Designing a minibinder against a Knr4/Smi1-like protein

The binder covers a surface built from several strands, their neighbouring loops and one side of a helix, where aromatic and aliphatic side chains lie among charged residues and a glycine-rich loop. This surface belongs to a Knr4/Smi1-like domain-containing protein from Pseudomonadota.

Target sequence: MIKHKLFLNKPIKNNIGLLELKSNFNLPDDYFSFLSSHNGAEGFVQEQYLILWKAEELLEFNNAYEVREYVDNLFLIGSNGGGEGIGYDLETMDIVMIPFIGMNRKYIKVIAKSIEELLSGKWKI

Starting binder, 65 residues: MTLQERVIEFYLDAIEALGEEAKEKKTFKELKKAVVEKFGVNPIDARGMGRFAMKLYFGDWEEQQ

Computed backbone of the complex, before any changes:
Amino acid sequence: MIKHKLFLNKPIKNNIGLLELKSNFNLPDDYFSFLSSHNGAEGFVQEQYLILWKAEELLEFNNAYEVREYVDNLFLIGSNGGGEGIGYDLETMDIVMIPFIGMNRKYIKVIAKSIEELLSGKWKI
Amino acid sequence: MTLQERVIEFYLDAIEALGEEAKEKKTFKELKKAVVEKFGVNPIDARGMGRFAMKLYFGDWEEQQ
């Protein structure tokens, strides 16, 4: 009923947030291309719910979840809406999922190797 | 149904009952608070699922700053 709908946001209106991210984080180019075309997303990819945050929200939300306090070299870009964050493992550049509560590197699950694979919904979990 | 599906259906039911009033910034804020309270989801996830429900129901809705 609602499981085949994914809303891709409008392109980023200005590059300030994108340039700030590029200057602070070594994230893959396909993710920056995605943000330029679609500044976030929400909906279903196959059977998986996916929230991708806007470029200007990324630093704020990583700070709000205190990611750096719990896990080194992790940068979240969204969530599954069910209590798990989705982001880049900066040690591998894999896209991973991790619980917000009890956040620890030992609970990382690799779910995609690229934004294209993430959006396919065929996650390895 | 998954947690996410239950939350989204709760939003859709509330939006249907409220009609155009659901588009108001104050009303959406109260819906998010209700979702956090009822389902125990974090506020950022509640917002994301609420944005999805609003877009699904209205089609052209954009969240007010």

Every structure and outcome here is a computed prediction, not a laboratory measurement. Each variant edits the working design, meaning the best binder so far, and replaces it only by doing better. Residues belong to the binder unless marked as the target's.

How does Met49→Leu + Leu56→Glu stack up against the starting design on predicted binding? It comes out ahead and becomes the working design. In helix 3, Glu56 keeps leucine's contact with target Phe7, leaves target Ile2, and turns packing against target Lys5 into a salt bridge. Leu49 holds target Tyr49 but loses target Gly81, while Glu5 gains a hydrogen bond to target His4. An acid plausibly suits this lysine-rich stretch, though neither edit is tested alone.

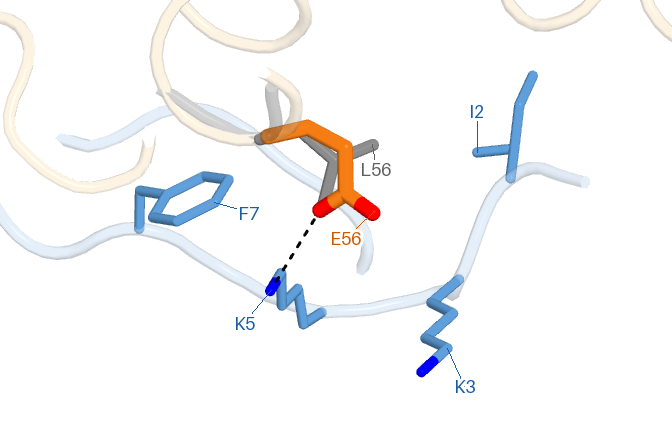
Leu56→Glu, with the old side chain gray, the new one orange, and target Ile2, Lys3, Lys5 and Phe7 blue. In every panel, a dashed line is a polar contact in that particular model; the discussion ignores those that don't recur across predictions.

Would Gly48→Ala + Leu49→Met hurt the binder's modelled grip? No, it improves it. Gly48 offers a backbone hydrogen bond to target Tyr49, whereas Ala48 rests against target Ile51, as Asp45 now does too. The restored Met49 regains target Gly81. Better packing and alanine's preference for helices may outweigh the loss of Arg47's salt bridge to target Glu57. The working design now carries Ala48, Met49 and Glu56.

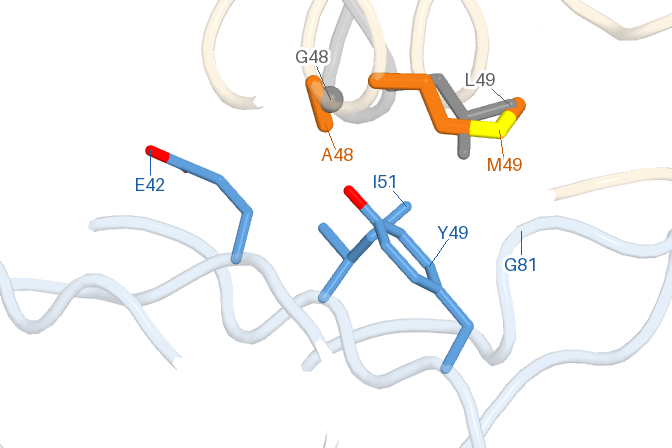
Gly48→Ala + Leu49→Met beside target Tyr49, Ile51 and Gly81.

Does Glu5→Asp + Ile44→Pro lose predicted affinity? Yes, it does. In helix 1, the shorter Asp5 trades contacts with target Ile2, His4 and Phe44 for a salt bridge to target Lys3. Pro44 keeps target Phe61 but loses target Tyr65, so both edits cost packing.

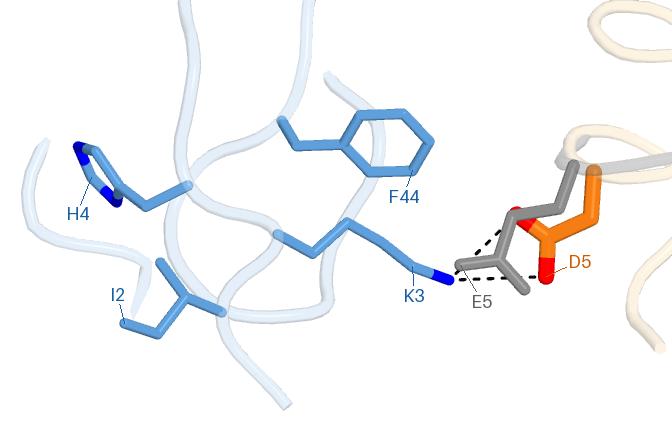
Glu5→Asp beside target Ile2, Lys3, His4 and Phe44.

Would Leu3→Ile + Lys55→Arg change predicted binding? No, essentially not, so the working design stays. Like lysine, Arg55 lies against target Phe7, hydrogen-bonds to target Asn9 and pairs with target Glu42. Position 3 only grazes target Gly82 either way.

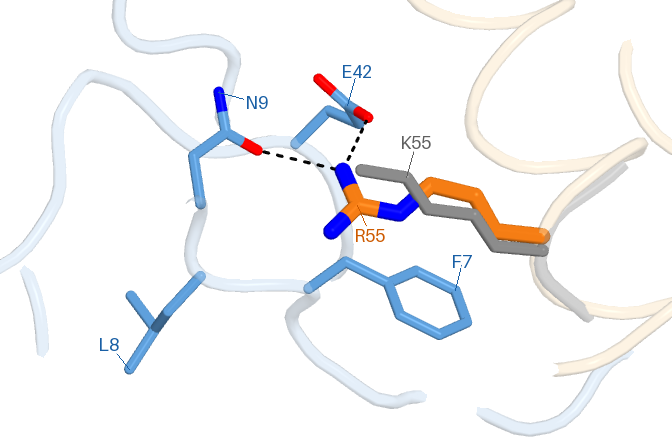
Lys55→Arg with target Phe7, Asn9 and Glu42.

How does Glu5→Asp + Glu62→Asp compare with the working design on predicted binding? It falls far behind. Asp5 again swaps its usual partners for target Lys3, and loop residue Asp62 loses the packing and salt bridge with target Lys10. Both charges are preserved, which suggests that reach matters.

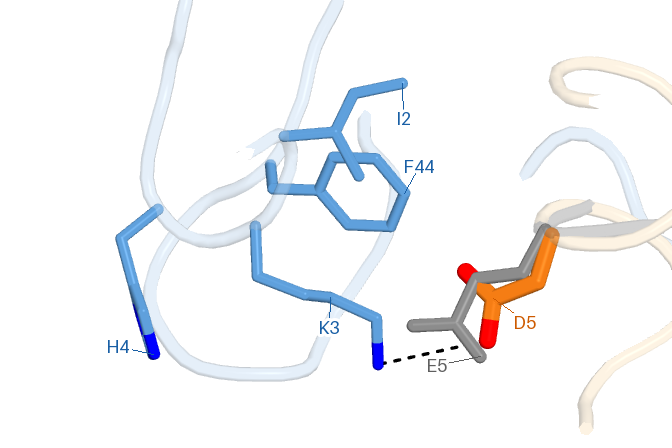
Glu5→Asp near target Ile2, Lys3, His4 and Phe44.

Would Ile8→Trp + Glu56→Trp hurt the modelled grip? Yes, it weakens. In helix 1, Trp8 keeps target Ile2 and Phe44 but loses target Tyr49. Trp56 adds target Ile2 and Lys5 to its contact with target Phe7, while Glu5 lets go of target Ile2 and His4. The large rings may displace useful neighbours.

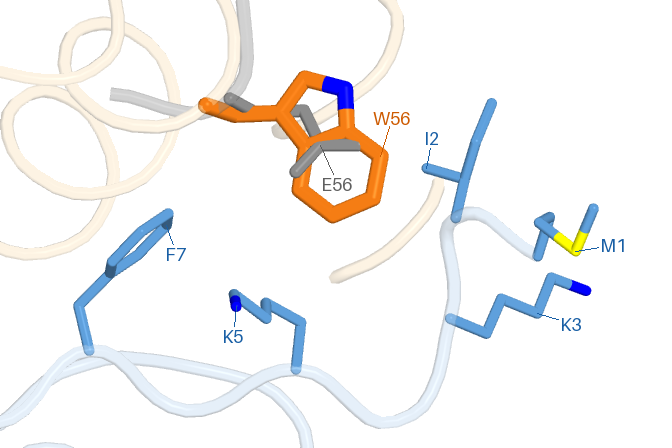
Glu56→Trp with target Ile2, Lys5 and Phe7.

Does Met49→Ile + Phe52→Trp lose computed affinity? Yes, a great deal. In the working design, Met49 meets target Tyr49 and Gly81, and Phe52 nestles among target Ile2, Phe7, Glu42, Gly43, Phe44 and Tyr49. A branched residue and a larger ring may fit poorly here, but the variant cannot be placed reliably, so contacts cannot confirm this.

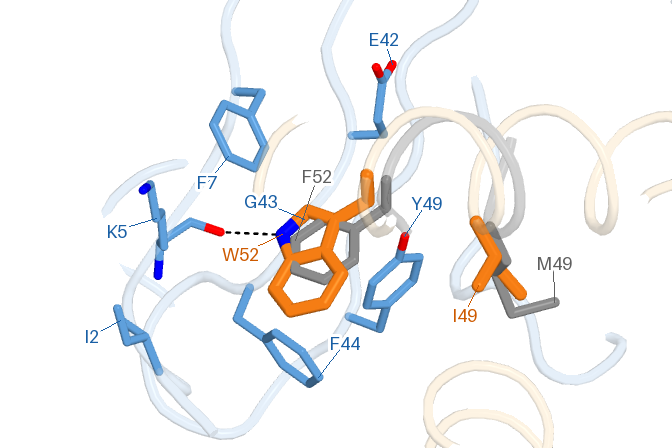
Met49→Ile + Phe52→Trp with target Phe7, Phe44 and Tyr49.

Would Gln4→Ser + Glu9→Ile leave the binder holding on any differently? Yes, it is predicted to bind far more weakly. Ser4 still touches target Tyr49 but loses glutamine's contact with target Gly81 and its hydrogen bond to the backbone of target Asn80. Ile9 settles against target Ile2, which glutamate only brushes, apparently without making up the loss.

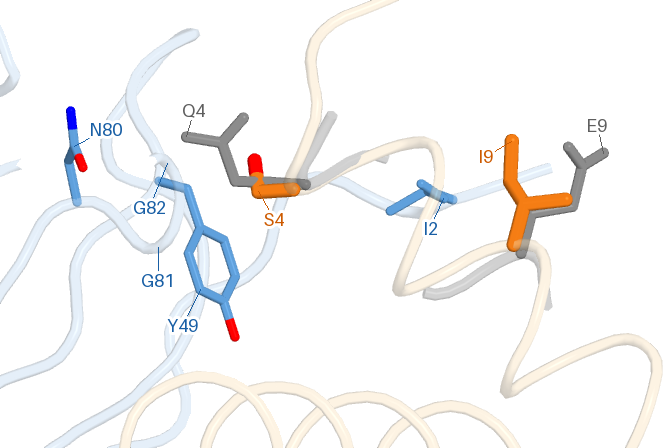
Gln4→Ser + Glu9→Ile with target Ile2, Tyr49, Asn80 and Gly81.

Where does Leu3→Ile + Glu56→Leu stand on predicted binding? Behind the working design. Leu56 keeps target Phe7 and adds target Lys3, but Glu5 loses its bond to target His4. Ile3 remains peripheral and is tolerated alongside Arg55, so suspicion falls on removing an acid near the target's lysines, even though Glu56 makes no salt bridge in the current working design.

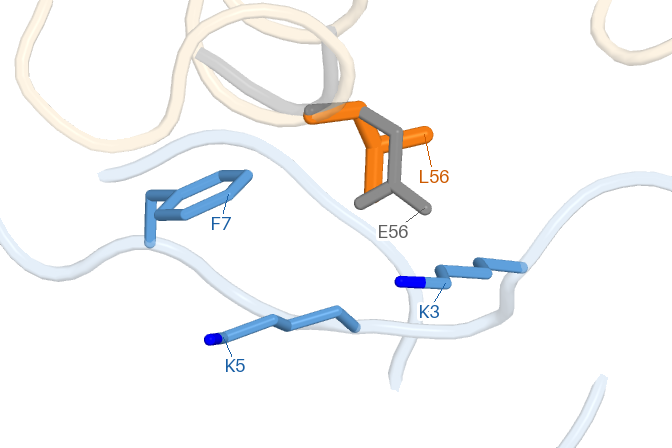
Glu56→Leu beside target Lys3, Lys5 and Phe7.

Would Glu5→Asp + Phe52→Lys hurt the expected grip? Yes, severely. The binder shifts, with Lys52 touching only target Tyr49 and Gly81 and Asp5 finding no stable partner. Gln4 also loses its bond to target Asn80. A charged chain is probably a poor substitute for a ring on this largely nonpolar patch.

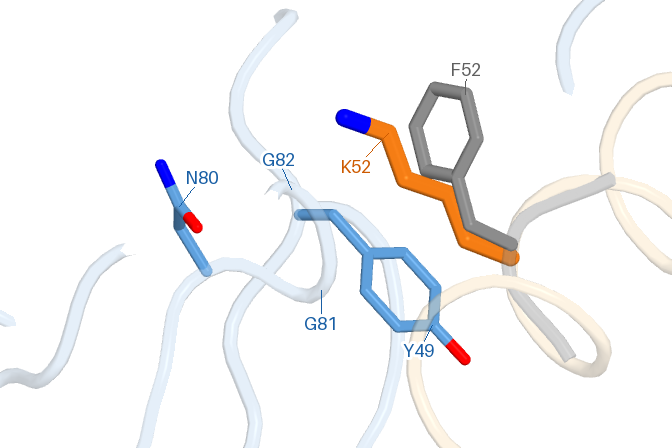
Phe52→Lys, with the old binder laid onto the new pose, near target Tyr49, Asn80 and Gly81.

Does Asn42→Phe + Ala48→Gly lose predicted affinity? Yes, by a wide margin. Phenylalanine cannot make the side-chain hydrogen bond that loop residue Asn42 can offer target Tyr65, and glycine removes the methyl group resting on target Ile51. Either could matter, but no dependable arrangement of the complex emerges to show which.

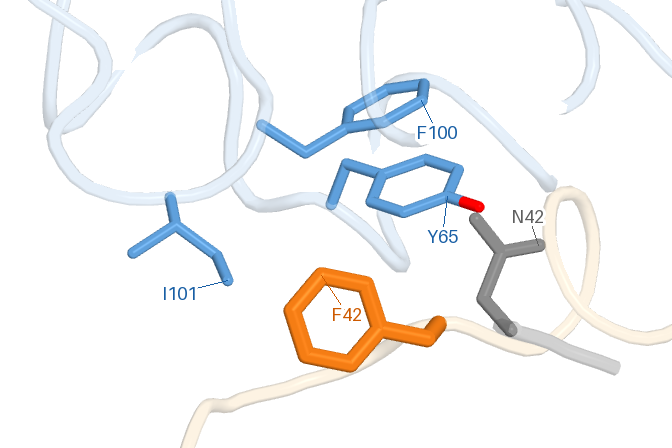
Asn42→Phe near target Tyr65, Phe100 and Ile101.

Would Ile8→Met + Asn42→Asp alter modelled binding? Yes, it becomes much weaker. Yet Met8 keeps target Ile2, Phe44 and Tyr49, and Asp42 still bonds to target Tyr65. Glu5 does lose target Ile2 and His4, and Arg51 its packing against target Glu42, but the contacts do not fully explain so large a drop.

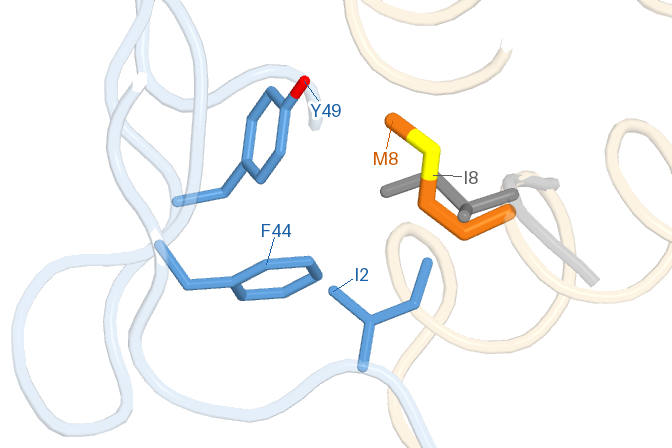
Ile8→Met among target Ile2, Phe44 and Tyr49.

How does Ala48→Lys + Glu62→Arg stack up on predicted binding? It trails the working design. Lys48 retains target Ile51 and adds a salt bridge to target Glu57, but Arg62 abandons target Lys10. Reversing that charge replaces attraction with likely repulsion, which may outweigh the new pairing.

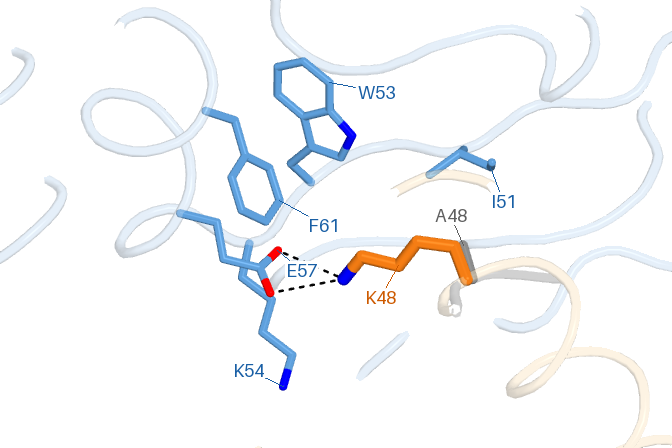
Ala48→Lys with target Ile51, Trp53 and Glu57.

Would Ala48→His + Phe52→His hurt the binder's grip? No, binding is predicted to hold steady, and the working design stays. His48 extends beyond target Ile51 to target Glu42, Trp53 and Phe61, and hydrogen-bonds to target Glu57. His52 covers less than phenylalanine but keeps target Phe7, Phe44 and Tyr49, hydrogen-bonding to the last. Gains at one position may offset losses at the other.

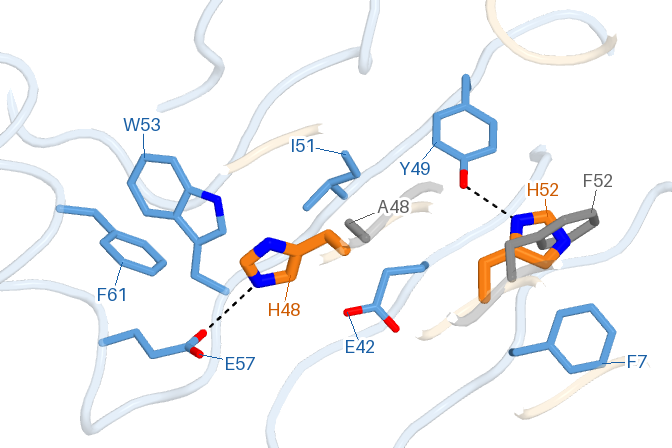
Ala48→His + Phe52→His with target Phe7, Tyr49, Trp53 and Glu57.

Does Asp45→Leu + Ala48→Trp lose computed affinity? Yes, heavily. In helix 3, Leu45 keeps target Gly81 but gives up target Ile51 and the hydrogen bond to target Ser79. Trp48 spreads over target Glu42, Ile51 and Trp53, yet Glu5 and Met49 shed contacts. Added bulk seems not to compensate for these losses.

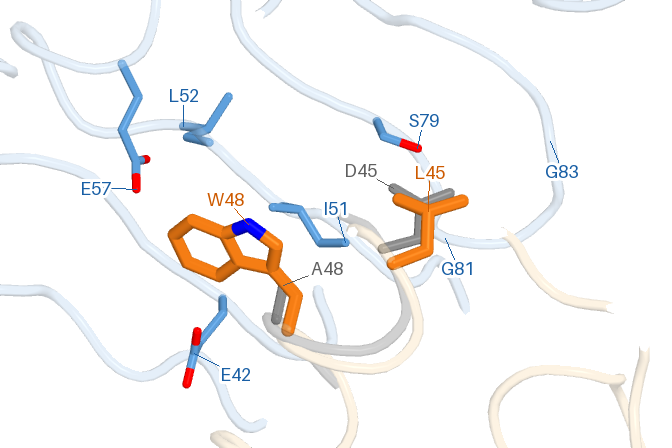
Asp45→Leu + Ala48→Trp with target Glu42, Ile51, Ser79 and Gly81.

Would Ile8→Ala + Phe52→Leu make a difference to predicted binding? Yes, it is far weaker. Ala8 no longer reaches target Ile2, Phe44 or Tyr49, and Leu52 also loses target Ile2 and Phe44. Shrinking both side chains probably leaves their shared hydrophobic patch poorly covered.

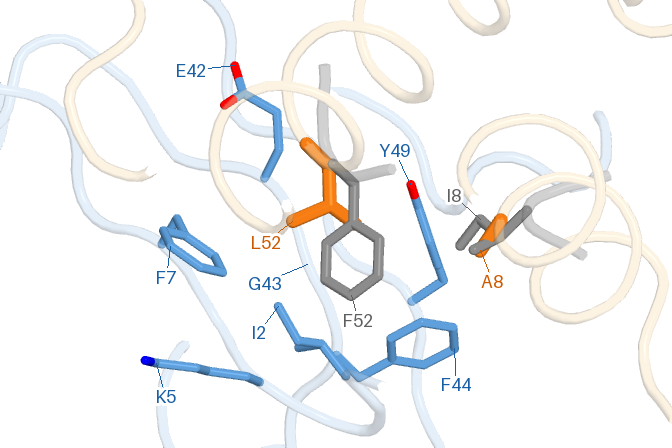
Ile8→Ala + Phe52→Leu with target Ile2, Phe7, Phe44 and Tyr49.

How does Leu3→Val + Arg51→Lys compare on modelled binding? It falls behind the working design. Val3 only skims the target's glycine loop. Lys51 preserves arginine's packing and salt bridge with target Glu42 but sits near target Lys54. Repulsion may contribute, although Arg51 has that same neighbour in the double-histidine variant without a net loss.

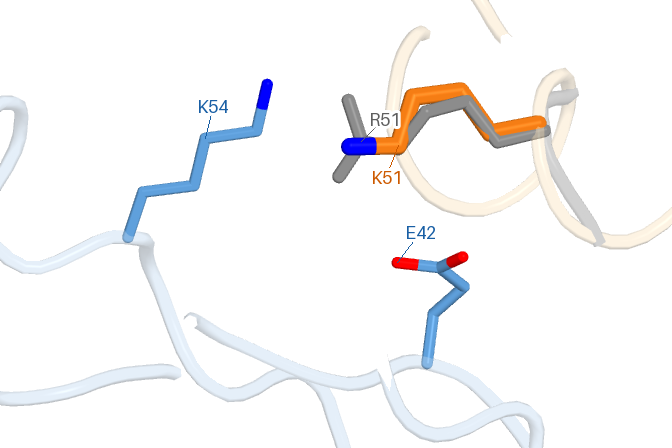
Arg51→Lys with target Glu42 and Lys54.

Would Phe52→Leu + Lys55→Phe hurt the predicted grip? Yes, it loosens. Leu52 retains only target Glu42 and Tyr49. Phe55 stays against target Phe7 but cannot make lysine's hydrogen bond to target Asn9 or its salt bridge to target Glu42. A ring here apparently does not replace the one removed a helical turn earlier.

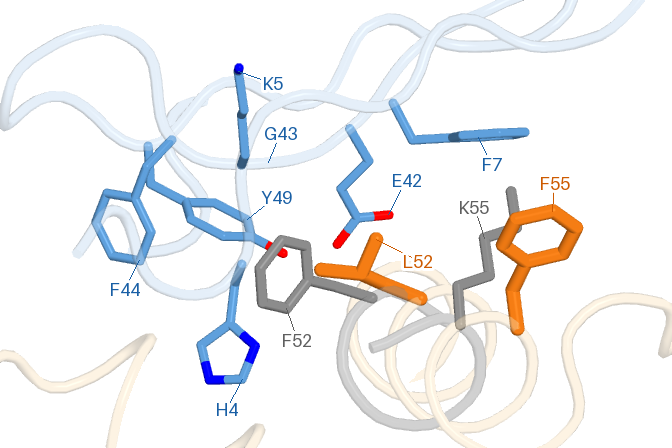
Phe52→Leu + Lys55→Phe with target Phe7, Glu42, Phe44 and Tyr49.

The best design overall carries Gly48→Ala + Leu56→Glu. It is predicted to bind far better than the start, with a confidently modelled interface.

Final sequence: MTLQERVIEFYLDAIEALGEEAKEKKTFKELKKAVVEKFGVNPIDARAMGRFAMKEYFGDWEEQQ

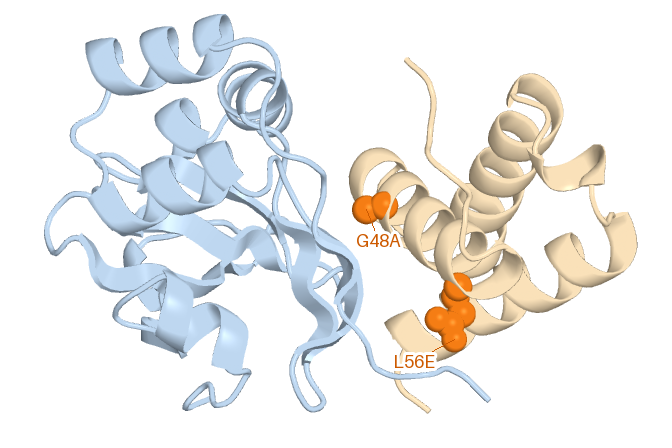
The whole final complex, with the target pale blue, the binder pale orange and the side chains that differ from the start as orange spheres.

What does this target want from a binder? Because the edits come in pairs, preferences at single positions are inferences. The predictions favor a hydrophobic centre, with Ile8 and Phe52 covering target Ile2, Phe44 and Tyr49, Met49 alongside, and Ala48 on target Ile51. Histidines at both 48 and 52 are a comparable alternative.

Around that centre, they favor polar side chains that reach their partners: Gln4 for the backbone of target Asn80, Glu5 for target His4, Asn42 for target Tyr65 and Asp45 for target Ser79. They also favor Arg51 and either lysine or arginine at 55 facing target Glu42, with glutamates at 56 and 62 near the target's lysine-rich opening stretch. Variants fare worse when they shorten Gln4, Glu5 or Glu62, replace Ile8, put tryptophan, leucine or lysine at 52, or trade these polar residues for hydrophobic bulk.